Reshaping a minibinder against a Mycolicibacterium glyoxalase

The surface this 71-residue, three-helix binder covers is a largely hydrophobic patch of a Mycolicibacterium glyoxalase, assembled from helices, strands and loops. Every structure and outcome here is computed, not measured.

Target: MSVRIEQIRLVTYRWEAMQRWWSALLNVDFTPVGARTAIAEGPSLCVVLEHSPITMNASSEVAGIATITVSASSVVTASATVDRLSAVGSAPLRATDDLSGIRVWFRDPDGCDVAIRLPFYPAVSNPLNTEVDPLHILDLLRTATPPEDGSNTFERRPPWQPRIRPQR

Starting binder: SGAQAKFAEETAEKLNKAIEEGDKEKARIVKYDAEFFLKYLRASGKDTEDVRKAKAIYEQLLELYKEVYGE

Predicted complex (target, then binder):
């Protein structure tokens, strides 16, 4: 049994931009929970944004957190998330394929690097962190979101056994 | 077997389960995952036994989807 991160709290003076960006990533709207606090409760991660007082930019050294990685449960989910981030003006900075999986990297409005890990487990490269073409990854993701077509004929099929043989 | 082949087997099991449950939407999601994984592995140029087995499993998975749903 292990622990997991369920909530993070981010302090920002870029109140509206951070709400839009993290809402796009999590696909959840922020709800006010105080005069300077809002929360977005995703199914796996809760983000609390705290609005910093505006006098001189309090240097928020986000010391100790260089990056955040979130996992997409499917290629469809990853593609939809990338589209939502694009809609708020955020494009991928880079992509990597390593022992941590295939990750597409973004930067939030405060400059924190945030990656979306695709549901493709093993790295092709080992043990070096290998950069890959983010446009190639985006092209692959987009093939996973074809328009739904309601013209399919309904068919009843009996249960059947898989024909895929593991390890030959 | 290696990690790529094991992951491909797990993906195929998700498809089998979705079909058994009659959940076409779940099956479609797995199909798109497999299409991405196969295309990515083909583009990688990697030709290990592990990768070859994984590609074969994804190909069989996609053929199975097509046989069941006619797509």

Each candidate is built on the running best, initially the starting binder, and compared with it. Swaps always refer to binder residues.

1. Problem: Would I regret ordering F36Y/A43Y? Solution: Probably; predicted binding is far worse, with no reliable pose. In helix 2, F36 nestles against target V75, L118, L140 and L141, while A43 grazes target H136. A hydroxyl among those greasy residues could be costly, as could extra bulk at 43.

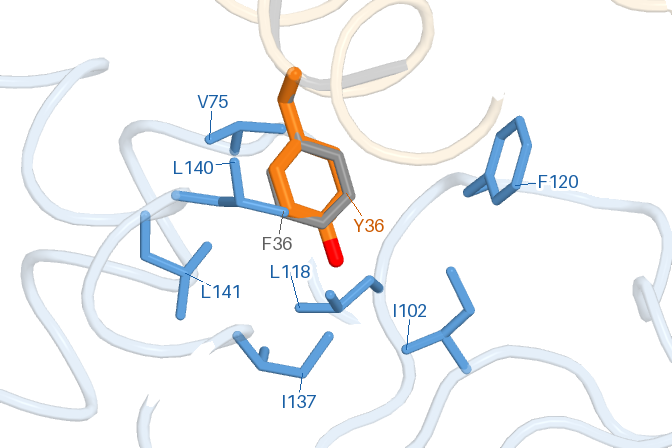
F36Y overlaid on the earlier pose near target V75, L118, L140 and L141, with the old side chain gray, the new orange and the target blue. Here and below, any dashes link polar atoms that lie close in one sampled model; the discussion ignores those that don't recur across predictions.

2. Problem: Before I order F7Y/F37Q, does it hurt binding? Solution: Yes, predicted binding suffers. Y7, in helix 1, keeps phenylalanine's packing on target F120 and Y121 and adds a hydrogen bond to the target's P119 backbone, but the pose shifts. Q37, in helix 2, still meets target F120, though a polar amide may suit that ring less than phenylalanine does.

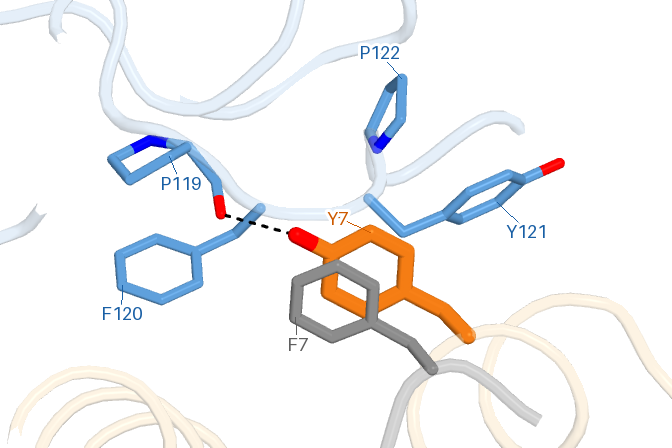
F7Y beside target P119, F120 and Y121.

3. Problem: Predict the effect of S1N/Y40W on complex formation. Solution: It is predicted to be essentially unaffected. Position 1 has no lasting contact either way. In helix 2, Y40 hydrogen-bonds to target D97 and packs against D97, I102, I137 and L140. Tryptophan loses the bond but keeps the packing and adds target F120, V132 and H136, perhaps an even trade.

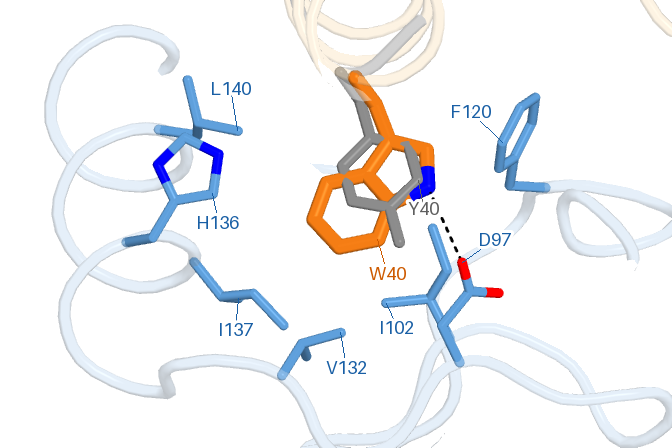
Y40W among target D97, I102, F120, I137 and L140.

4. Problem: Does Y32I/E35G improve binding? Solution: Yes, in the prediction, and it becomes the running best. Both sit in helix 2. I32 keeps target V76 and A144, exchanging P146 for V75, while G35 gives up glutamate's faint touch on target T143. Binder F36 now reaches target A144 too. Smaller side chains may let the helix seat more snugly, though neither swap is tested alone.

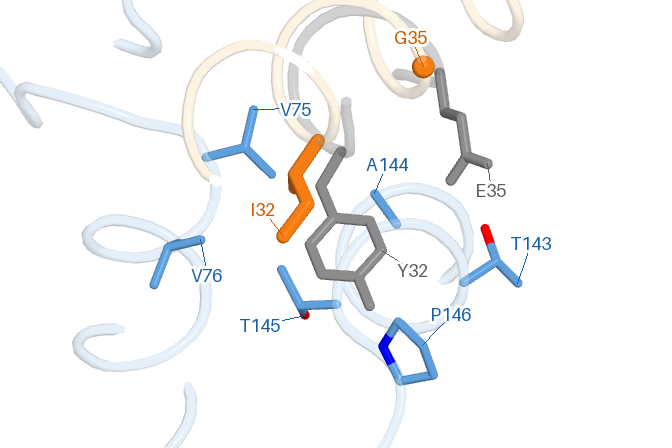
Y32I/E35G near target V75, V76, T143 and A144.

5. Problem: Which way does D33L/K39M move binding? Solution: Sharply downward in the prediction, which finds no convincing pose. In helix 2, D33 rests on target S74 and V75 and hydrogen-bonds to the V75 backbone, a bond leucine's side chain cannot make. That loss is a plausible cause, although K39, which lies on target L140, changes too.

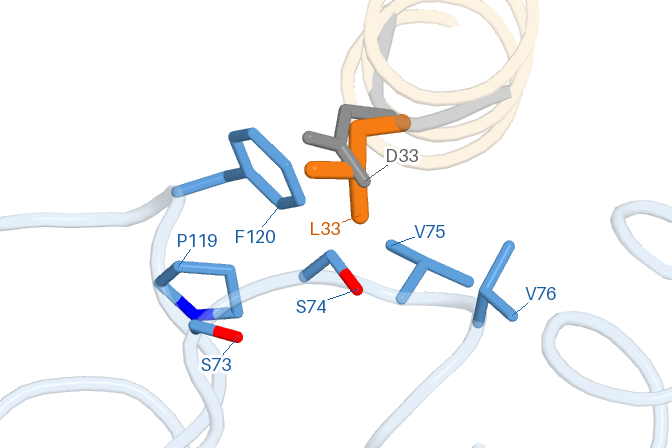
D33L overlaid on the earlier pose near target S74 and V75.

6. Problem: What would you anticipate from E9Q/Y40K? Solution: A steep predicted decline. Position 9 stays off the interface. K40 forms a salt bridge with target D97 and touches I102 and Y121, but loses tyrosine's packing on I137 and L140. The pose shifts, and binder F37 leaves target F120. Pairing charges apparently cannot replace the ring.

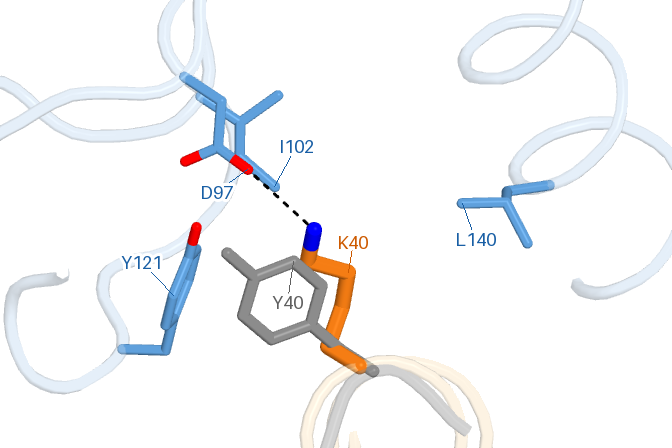
Y40K near target D97, I102 and Y121, with the old binder overlaid on the new pose.

7. Problem: Would I regret ordering I57V/E71K? Solution: Not really; predicted binding is about the same, and the running best stands. Neither original residue holds the target steadily. In a shifted pose, V57 in helix 3 meets target I164 and the terminal K71 brushes target D149, peripheral contacts that seem to count for little.

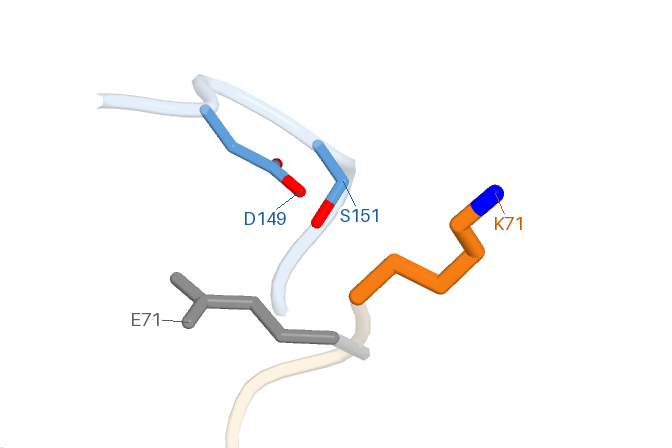
E71K near target D149 and S151, with the old binder overlaid on the new pose.

8. Problem: Before I order I29T/Y40D, does it hurt binding? Solution: Yes, badly, according to the prediction; no dependable pose emerges. I29, in helix 2, only skims target S74 and V76. Aspartate at 40 removes the ring and would put a negative charge near target D97, the likelier source of trouble.

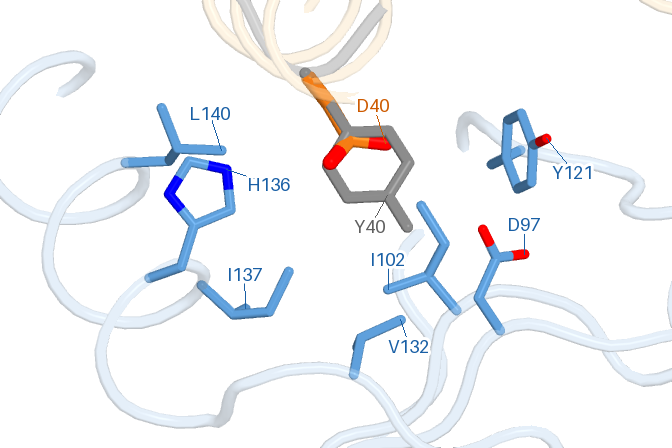
Y40D overlaid on the earlier pose near target D97, I102, I137 and L140.

9. Problem: Predict the effect of K39L/V51I on complex formation. Solution: It is predicted to be favoured, making this the running best. L39 packs against target T143, where lysine lay on L140. An uncharged side chain may suit this target helix better. Position 51, in helix 3, has no steady contact before or after, but could contribute indirectly.

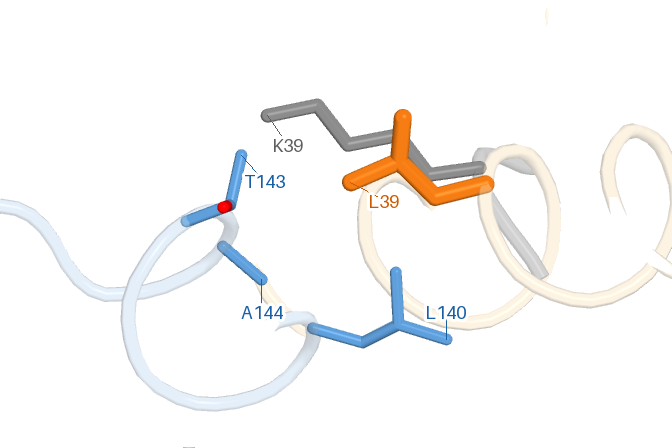
K39L beside target L140, T143 and A144.

10. Problem: Does D33W/V68Y improve binding? Solution: No, it is a major predicted regression, without a credible pose. V68, in helix 3, hardly reaches target F154. Tryptophan at 33 gives up aspartate's grip on the target's V75 backbone and may also crowd the site.

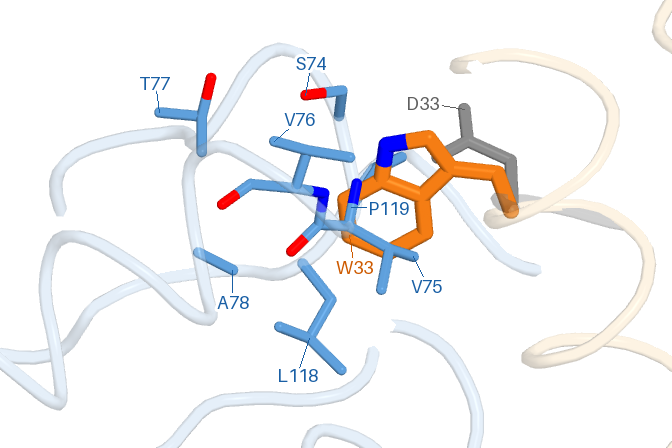
D33W overlaid on the earlier pose near target S74, V75 and V76.

11. Problem: Which way does V30I/K46V move binding? Solution: Upward in the prediction, so both swaps carry forward. Position 30, in helix 2, stays off the interface. Loop residue K46 brushes target V124, S125 and N126, and valine brushes only V124. Binder L39 gains packing on target L140, but these small changes do not clearly explain the improvement.

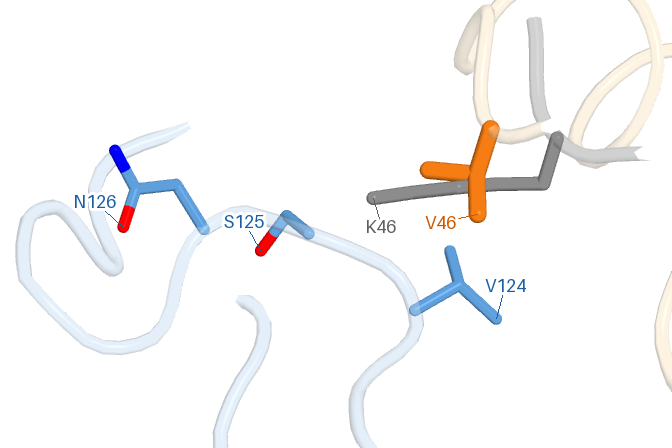
K46V near target V124, S125 and N126.

12. Problem: What would you anticipate from Q4L/V46I? Solution: A predicted decline. In helix 1, Q4 packs on target Y121 and hydrogen-bonds to the P122 backbone; leucine touches both but loses the bond. I46 presses more firmly on target V124, yet the pose shifts and binder Y40 leaves target F120. The lost bond may outweigh the added packing.

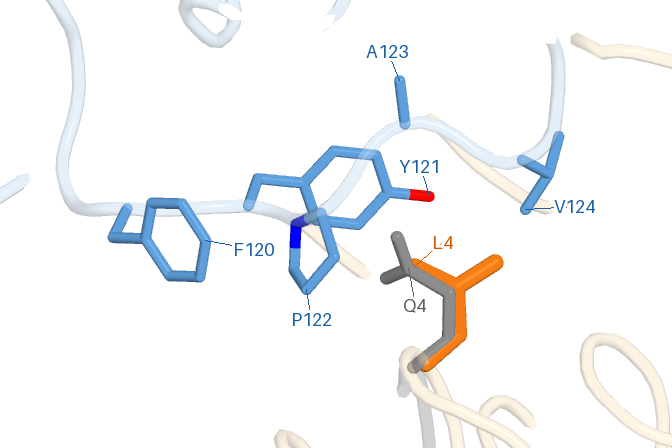
Q4L beside target Y121 and P122.

13. Problem: Would I regret ordering A12E/L64Y? Solution: Not really; predicted binding barely changes, and neither swap is kept. Position 12, in helix 1, remains out of contact, and Y64, in helix 3, loses leucine's glancing touch on target R163. Binder Q4 stops packing on target Y121, at no apparent cost.

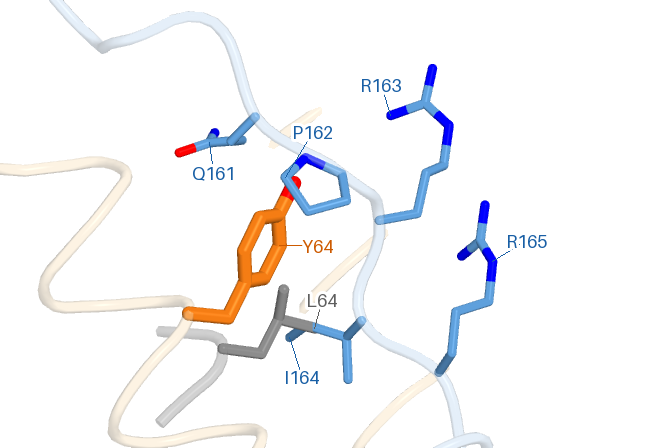
L64Y near target R163 and I164.

14. Problem: Before I order I19V/E63Q, does it hurt binding? Solution: No, it is predicted to be essentially neutral, leaving the running best in place. Neither position, in helices 1 and 3 respectively, engages the target steadily before or after. The pose shifts, with binder Q4 trading target Y121 for F120.

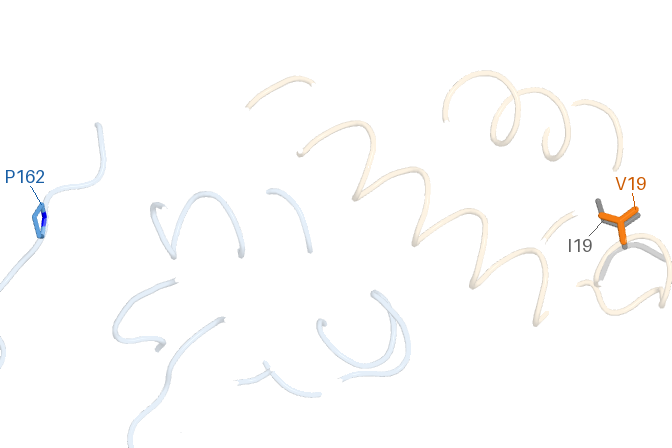
I19V shown with target P162.

15. Problem: Predict the effect of D33Y/V46I on complex formation. Solution: It is predicted to be strongly disfavoured, and no trustworthy pose appears. V46 only grazes target V124, and candidate 12 retains a pose with I46. Suspicion therefore falls on replacing D33, the partner of target V75's backbone, with a bulky ring.

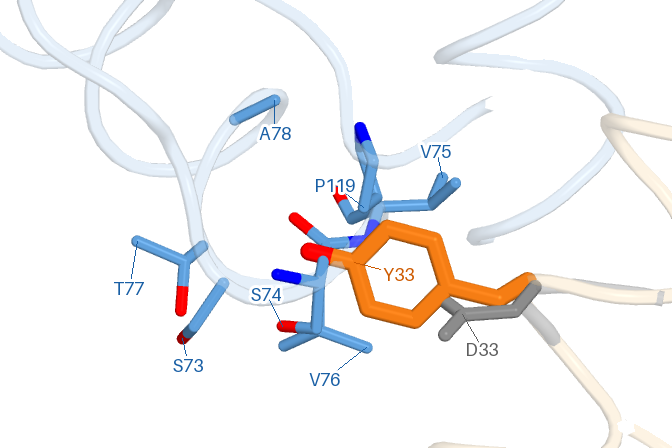
D33Y overlaid on the earlier pose near target S74, V75 and V76.

16. Problem: Does E20S/D33G improve binding? Solution: No, predicted binding is far worse. Position 20, in helix 1, stays off the interface. G33 loses target S74 and V75 and merely brushes Y121. The pose shifts, and binder F7 leaves target F120. Since glycine adds no bulk, losing aspartate's hydrogen bond is a likely common thread at 33.

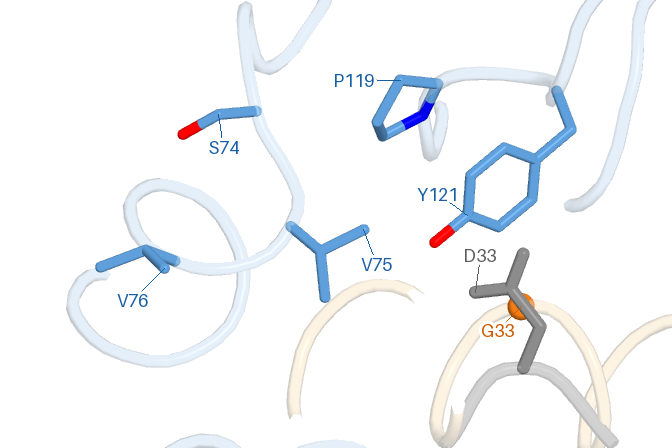
D33G with target S74, V75 and Y121.

The best design overall is candidate 11, carrying V30I/Y32I/E35G/K39L/K46V/V51I. Its predicted binding is far better than the starting binder's, and its interface is modelled with confidence.

Final binder: SGAQAKFAEETAEKLNKAIEEGDKEKARIIKIDAGFFLLYLRASGVDTEDIRKAKAIYEQLLELYKEVYGE

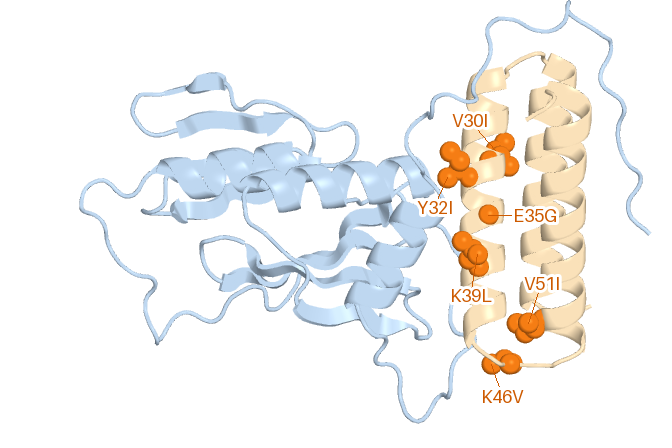
The final complex, with the target pale blue, the binder pale orange and side chains that differ from the start as orange spheres.

What does this target want? The predictions favor an interface carried by binder helix 2: aspartate at 33 bonding to target V75's backbone, phenylalanine at 36 against target V75, L118, L140 and L141, and tyrosine or tryptophan at 40 over target I102, I137 and L140. Aliphatic I32 and L39 flank these, meeting target V76, A144 and T143. Binder F7 and F37 cover target F120, while Q4 bonds to target P122's backbone.

The predictions argue against replacing D33, charging position 40, making the phenylalanines more polar, or trading Q4's hydrogen bond for hydrophobic contact. Because every swap comes paired with another, these single-position preferences remain inferences.